Engineer: The target, from a bacterial methylmalonyl-CoA mutase family protein, is MKKYKKILLAKMGLDCHDTGIVTMAQLLRDAGFEVIYLGLHNTPEKVLRIAQDEDVSVIGISFLSGQHLVQMKKLMDLINQSQDKFIVLAGGVIPKEDIPKLLNLGVARVFGPGTMSSEIAGFIQGTL

The starting nanobody, numbered sequentially rather than by an antibody scheme, is EVQLVESGGGLVQAGGSLRLSCVASGIVRLSKLLAWYRQPPGNERDWVATILERETEYADSVKGRFTVSRDNAKNTLYLQMNSLEPEDTATYYCWDFVNYIWGQGTLVTVSS

The two are predicted to dock like this:
């Protein structure tokens, strides 16, 4: 049985800033989630492999460097080819016009810059 | 085996209305996090709307015309489509993000 309280957080591509996602990880841990934070510069293949190995329910990816469409498409293609079930979330600095494109890929929710960490945690708790 | 079953599609004139339904077959309850997608003829699948409990989000192209809702007692997800346009012609699918289940789709054709 998958644990509904295990969450993978990562930044993909060349994004070098992780202060917001580290704060998010701590708030989720305070809310009772088991959080695996993979740090910076993760590939879609690494994210999927670890999500599978850790049997997570949620994958949250933060973007700051404008690679969100390319990297998320690669990740979602890999997930769709697998037999695993993940709720995939995106956040960070994402242009408004790109939000529908991410949702078309199967991302469940996109959180814009300035979204309170408590709002994101509440969304995750509401889905589980 | 479990799947989602959409119904309510059909042929309608522009300006008309349709109500789509989606229910899970078997013993599976629809989750709290559900969506409608649509696939226009010859195009890729597009996101239409998402509902988490009673919180809803809509694609800009359908805001003000479409309403997603759910009836937990009937284990059913709805999409009320008003002021239909020919561009709304598509096969409509429901998706359950938690159970990882698609429906088989229901065809909506809007004639001009």
């Amino acid at each position: 049985m998958k644990k509904y309280k295990k969450i993978l957080l990562a930044k993909m591509g060349l994004d070098c800033h992780d202060t917001g996602i580290v704060t998010m990880a701590q708030l989720l841990r305070d809310a009772g989630f088991e959080v695996i934070y993979l740090g910076l510069h993760n590939t879609p293949e690494k994210v999927l492999r670890i999500a599978q190995d850790e049997d997570v329910s949620v994958i949250g990816i933060s973007f700051l460097s404008g690679q969100h469409l390319v990297q998320m498409k690669k990740l979602m293609d890999l997930i769709n080819q697998s037999q695993d079930k993940f709720i995939v979330l995106a956040g960070g600095v994402i242009p408004k016009e790109d939000i529908p494109k991410l949702l078309n890929l199967g991302v469940a929710r996109v959180f814009g810059p300035g979204t309170m960490s408590s709002e994101i945690a509440g969304f995750i708790q509401g889905t589980l | 085996e479990v799947q989602l079953v959409e119904s309510g599609g059909g042929l309608v004139q522009a300006g008309g209305s349709l109500r789509l339904s989606c229910v899970a077959s078997g013993i599976v309850r629809l989750s709290k996090l559900l969506a409608w997608y649509r696939q226009p003829p010859g195009n890729e699948r597009d996101w239409v709307a998402t509902i988490l409990e009673r919180e809803t989000e809509y694609a800009d192209s359908v805001k003000g015309r479409f309403t997603v809702s759910r009836d937990n007692a009937k284990n059913t997800l709805y999409l009320q489509m008003n002021s239909l346009e020919p561009e709304d012609t598509a096969t409509y699918y429901c998706w359950d993000f938690v159970n990882y289940i698609w429906g088989q789709g229901t065809l909506v054709t809007v004639s001009s």

Where does it sit?

Analyst: Against the target's C-terminal helix and nearby strands and loops. Binder Leu33 and Leu52 rest on target Phe123 and Thr127, CDR3 reaches target Lys85, Phe86 and Ala108, and the framework meets target Leu103 and Asn104. All structures and binding changes here are predictions, not measurements. Each design is compared with the template, the best so far.

Engineer: What does E53T+V98T do?

Analyst: The predicted effect is positive, so this becomes the template. In CDR2, Thr53 grazes target Gly126, where glutamate had no stable contact. In CDR3, Thr98 stays peripheral. Binder Lys32 gains a hydrogen bond to the target's Leu128 backbone and binder Tyr100 reaches target Ile79, though binder Leu33 leaves target Thr127. Neither substitution can be credited alone.

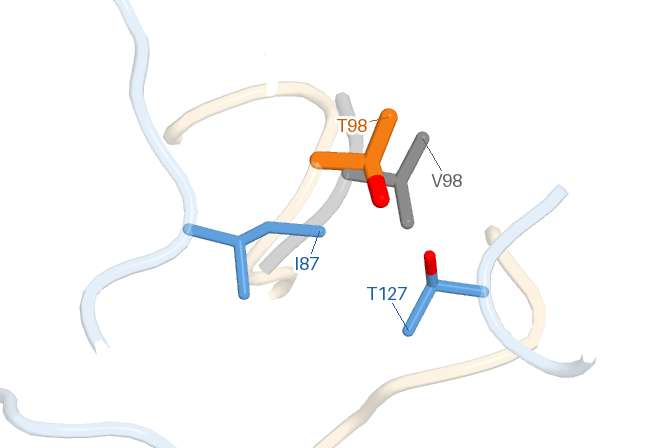
V98T beside target Ile87 and Thr127, with the old side chain gray, the new orange and target residues blue. In every panel, a dashed line is a polar contact in that particular model; the text goes by what most predictions agree on, which may be fewer bonds.

Engineer: And L33F, in CDR1?

Analyst: It is computed to be strongly unfavorable. Leucine sits against target Ile87 and Phe123, whereas phenylalanine yields no reliable binding arrangement. The ring may be too bulky there.

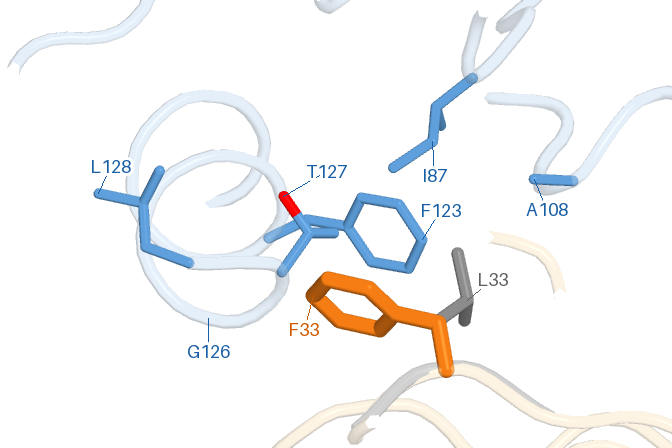
L33F laid onto the template's pose, near target Ile87, Phe123 and Thr127.

Engineer: What about L33Q+T53D?

Analyst: The predicted effect is sharply negative, and the nanobody again cannot be placed with confidence. Glutamine brings a polar amide to a hydrophobic patch, and aspartate puts a charge near target Gly126. Either could be responsible.

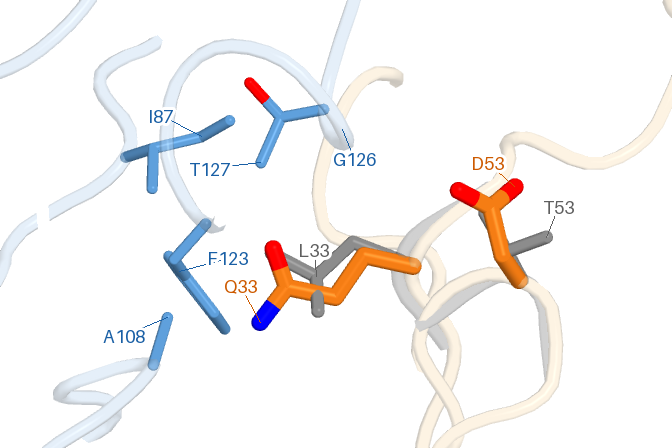
L33Q+T53D laid onto the template's pose, near target Ile87, Phe123 and Gly126.

Engineer: How does V28T+N99R fare?

Analyst: It is computed to be favorable, and both substitutions are carried forward. CDR1 position 28 has no lasting target contact either way, and Arg99 in CDR3 keeps asparagine's main-chain hydrogen bond to target Lys85. Binder Leu33 even loses target Phe123, so the contacts leave the gain unexplained.

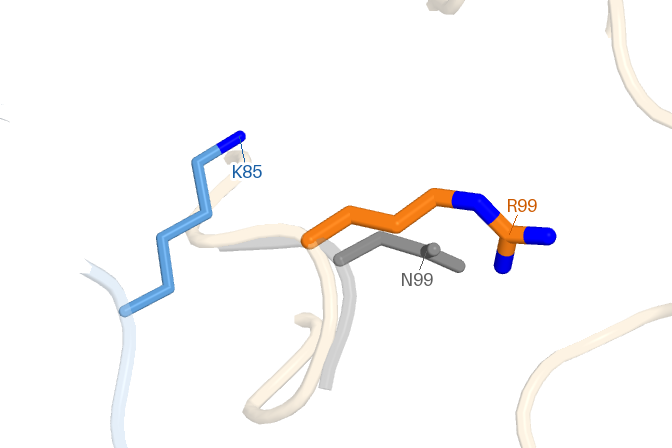
N99R beside target Lys85.

Engineer: What happens with E55Q?

Analyst: The predicted effect is neutral, and the template stays. Neither side chain at this CDR2 position engages the target steadily, so the charge seems dispensable in this template.

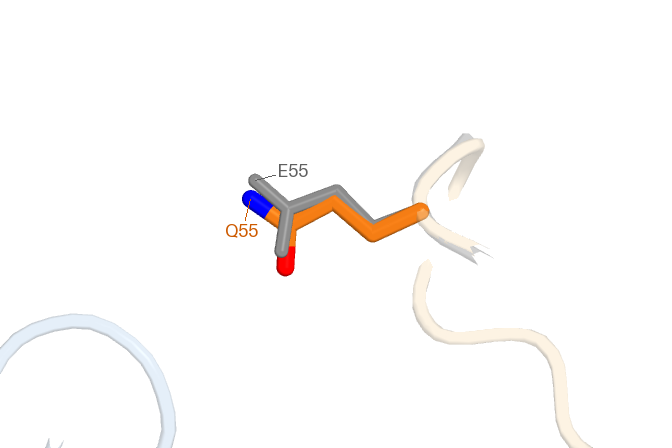
E55Q, with no target residue near enough to draw.

Engineer: And Y100W?

Analyst: That is computed to be unfavorable. Tyrosine lies against target Ile79, Lys85 and Phe86 and hydrogen-bonds to the Phe86 backbone. Tryptophan keeps the packing and adds target Met76, but loses the bond. The extra surface apparently cannot compensate.

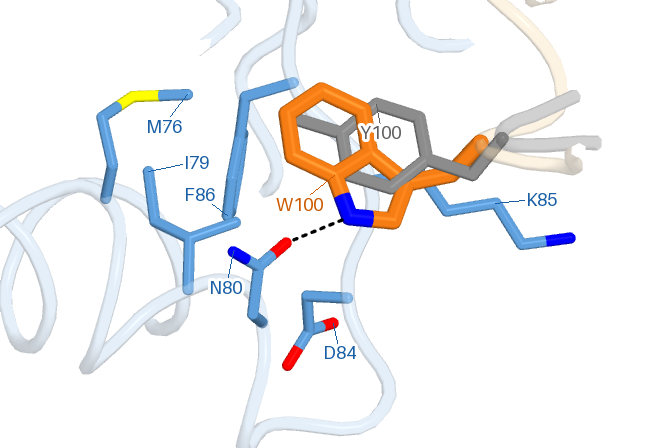
Y100W among target Met76, Ile79, Lys85 and Phe86.

Engineer: What does L52N change?

Analyst: Its predicted effect is positive, giving a new template. Leucine only packs against target Phe123, Gly126 and Thr127. Asparagine still touches Phe123 and Gly126, while hydrogen-bonding to the Phe123 backbone and to Thr127. Helix ends often expose polar groups, which probably suits a short amide. Binder Lys32 also settles against target Thr127 and Leu128, and binder Leu33 regains target Phe123.

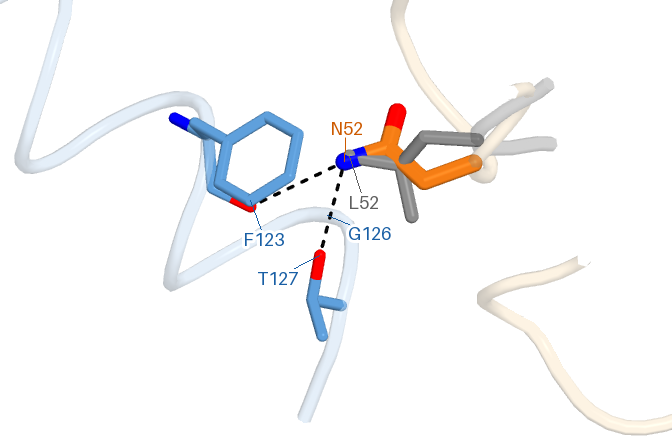
L52N beside target Phe123, Gly126 and Thr127.

Engineer: How about N52F+E55N?

Analyst: The pair is computed to be highly unfavorable. Phe52 contacts target Arg109 and Phe123 but lacks asparagine's hydrogen bonds. In this template, binder Glu55 forms a salt bridge with target Arg109, which Asn55 gives up. Binder Thr53 also loses the hydrogen bonds it now makes to target Gly126, so the disruption seems to spread along CDR2.

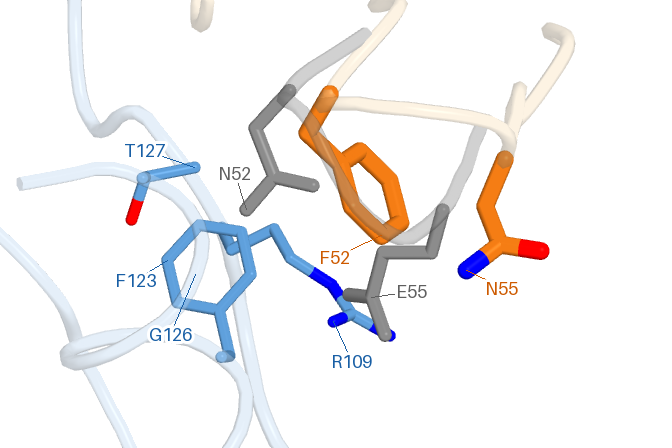
N52F+E55N near target Arg109, Phe123, Gly126 and Thr127.

Engineer: And N52Y+F97G?

Analyst: A large negative effect is predicted, with no dependable model of the complex. Tyrosine replaces the compact amide at the helix end, while glycine removes the CDR3 ring resting on target Ala108. Crowding and lost packing are both plausible causes.

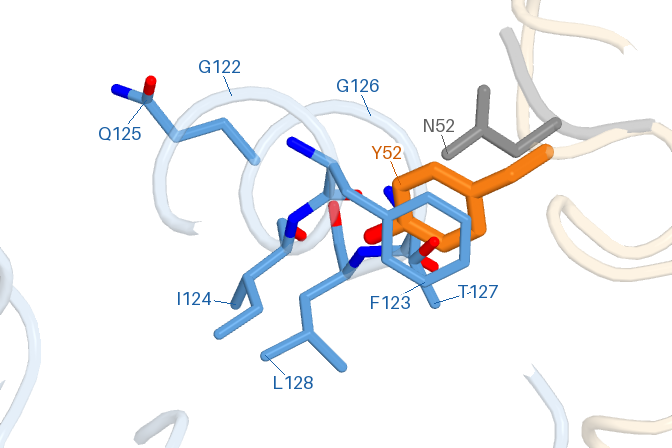
N52Y laid onto the template's pose, beside target Gly122 through Leu128.

Engineer: What does the reversion R99N do?

Analyst: Essentially no change is predicted, so Arg99 stays. Both residues bond to target Lys85 through their main chain, which probably makes the side chain secondary. This hints that V28T mattered in the earlier pair, though the template has since changed.

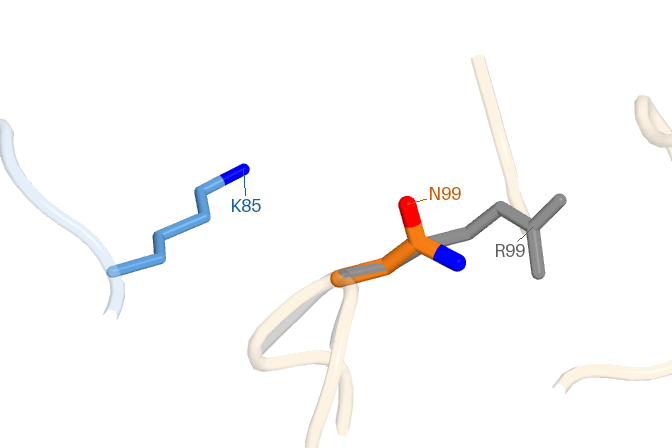
R99N beside target Lys85.

Engineer: What about N52V+R54E?

Analyst: The predicted effect is negative. Valine touches target Phe123 and Gly126, but its side chain cannot hydrogen-bond. In CDR2, Arg54 lies against target Gln125 and Gly126, contacts that glutamate drops. Binder Thr53 loosens from target Gly126, and the salt bridge from binder Glu55 disappears. Both substitutions may contribute.

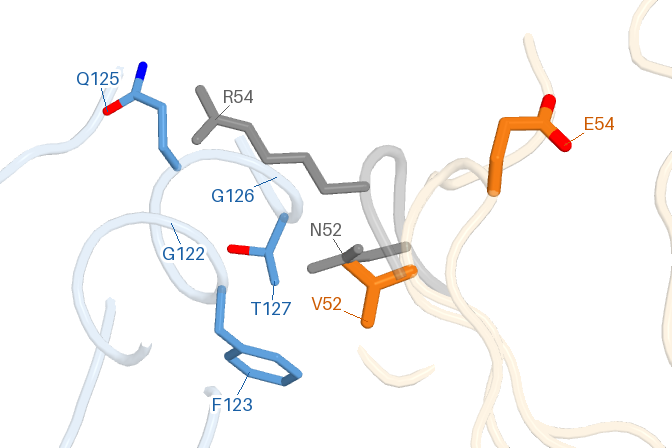
N52V+R54E near target Phe123, Gln125, Gly126 and Thr127.

Engineer: How does T53I+Y100P come out?

Analyst: It is computed to be very unfavorable. Ile53 retains the main-chain bond to target Gly126 but lacks threonine's hydroxyl bond. Pro100 touches only target Lys85, giving up Ile79 and Phe86, and binder Arg99 loses its bond to Lys85. Proline's constrained backbone may distort CDR3.

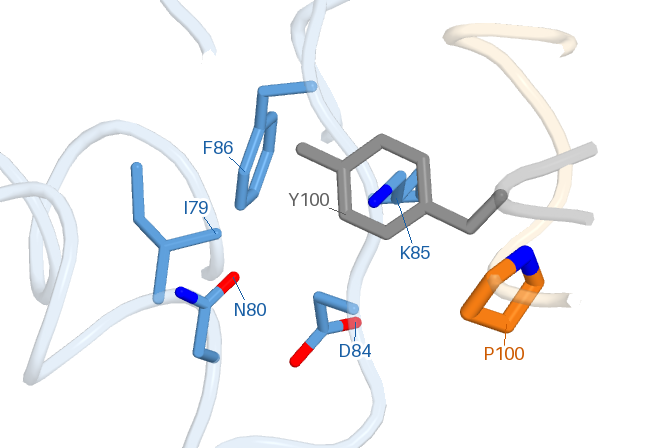
Y100P near target Ile79, Lys85 and Phe86.

Engineer: And N52L+Y100R?

Analyst: This design is computed to be unfavorable. Leu52 restores packing without hydrogen bonds, undoing an earlier predicted gain. Arg100 bonds to target Asn80 and the Phe86 backbone, but no longer packs against Ile79 or Phe86. Its own share of the loss is unclear.

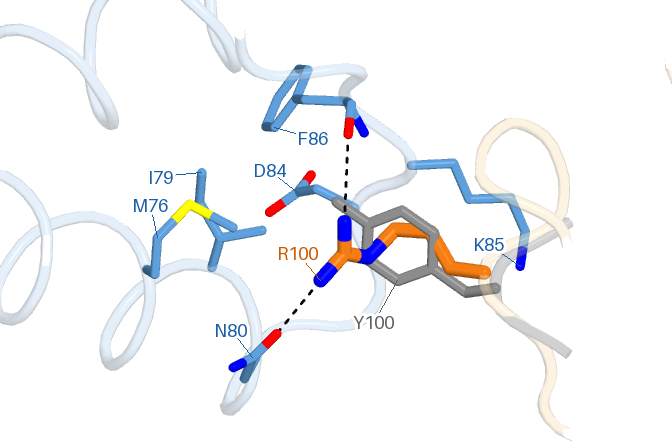
Y100R among target Ile79, Asn80, Lys85 and Phe86.

Engineer: What about N52F+Y100H?

Analyst: The predicted effect is strongly negative. Phe52 covers the helix end without hydrogen-bonding to it. His100 keeps the bond to the target's Phe86 backbone, but the smaller ring misses Ile79. Binder Lys32 loses its packing, and framework Asp46 its bond to target Asn104, suggesting a wider shift.

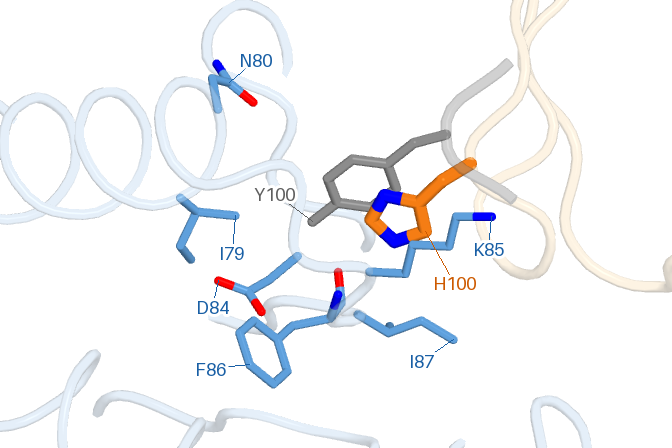
Y100H near target Ile79, Lys85 and Phe86.

Engineer: And T53L+Y100P?

Analyst: Here the predicted effect is heavily negative. Leucine, like isoleucine, lacks the hydroxyl that bonds to target Gly126, and proline again removes most of tyrosine's contacts and the neighboring bond to target Lys85. Both designs contain proline, so the cost at position 53 cannot be separated.

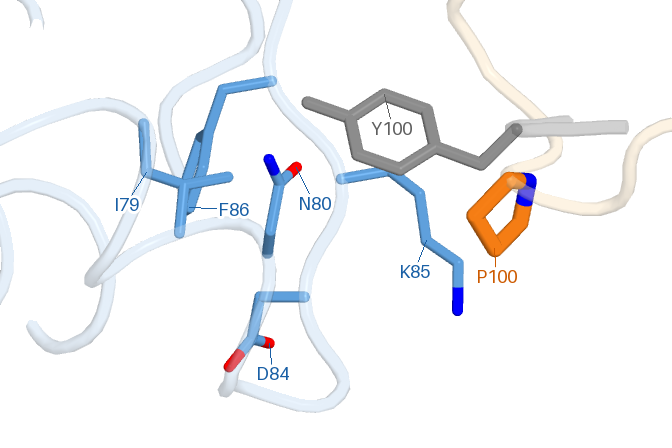
Y100P beside target Ile79, Asp84, Lys85 and Phe86.

Engineer: What does F97I do?

Analyst: It is computed to be strongly unfavorable. Isoleucine still touches target Ala108, binder Asp60 gains a salt bridge with target Lys96, and binder Trp95 reaches target Gly106. These contacts do not explain the loss, though a flat ring may fit better than a branched chain.

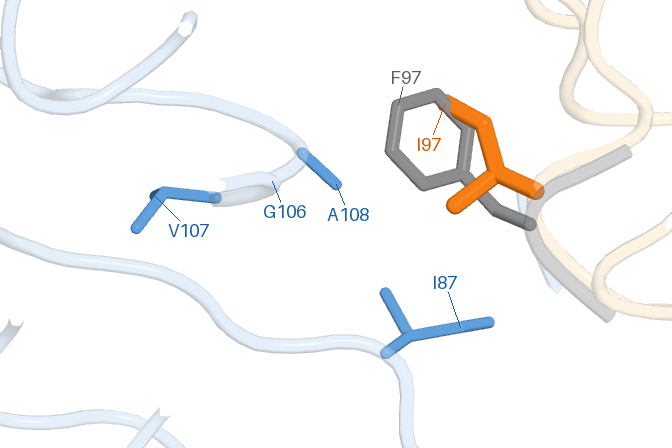
F97I near target Ile87, Gly106, Val107 and Ala108.

Engineer: Which design is best overall?

Analyst: The one carrying V28T+L52N+E53T+V98T+N99R, which is computed to be far more favorable than the start, with a confidently modelled interface. Its sequence is EVQLVESGGGLVQAGGSLRLSCVASGITRLSKLLAWYRQPPGNERDWVATINTRETEYADSVKGRFTVSRDNAKNTLYLQMNSLEPEDTATYYCWDFTRYIWGQGTLVTVSS

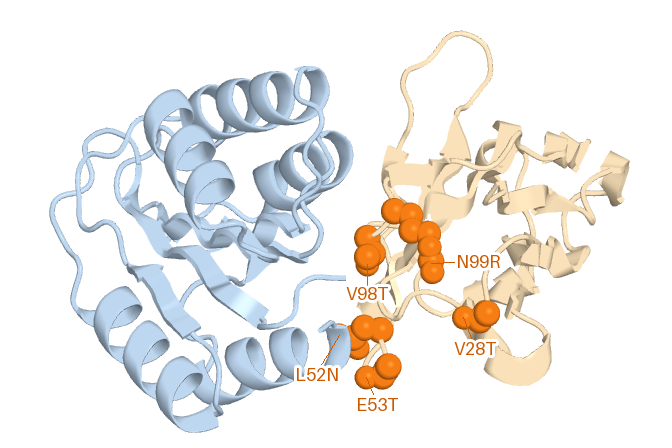
The final complex, target pale blue and binder pale orange, with side chains that differ from the start as orange spheres.

Engineer: So what does this target want from a binder?

Analyst: The predictions favor small polar side chains at its C-terminal helix, with binder Asn52 bonding to target Phe123 and Thr127, and binder Thr53 to target Gly126. Around them, they favor binder Leu33 against target Ile87 and Phe123, and binder Phe97 on target Ala108. Tyrosine at binder position 100 is the only residue tried that both reaches target Ile79 and bonds to the Phe86 backbone.

The best model also has binder Glu55 and Glu57 paired with target Arg109, binder Lys32 and Arg54 along the target's C-terminal end, and framework Tyr37, Asp46 and Trp47 holding target Leu103 and Asn104. Binder position 99 accepts asparagine or arginine.

The predictions argue against hydrophobic or aromatic residues at binder position 52, extra bulk at 33, losing the ring at 97, and tryptophan or proline at 100, although several of these appear only in paired substitutions.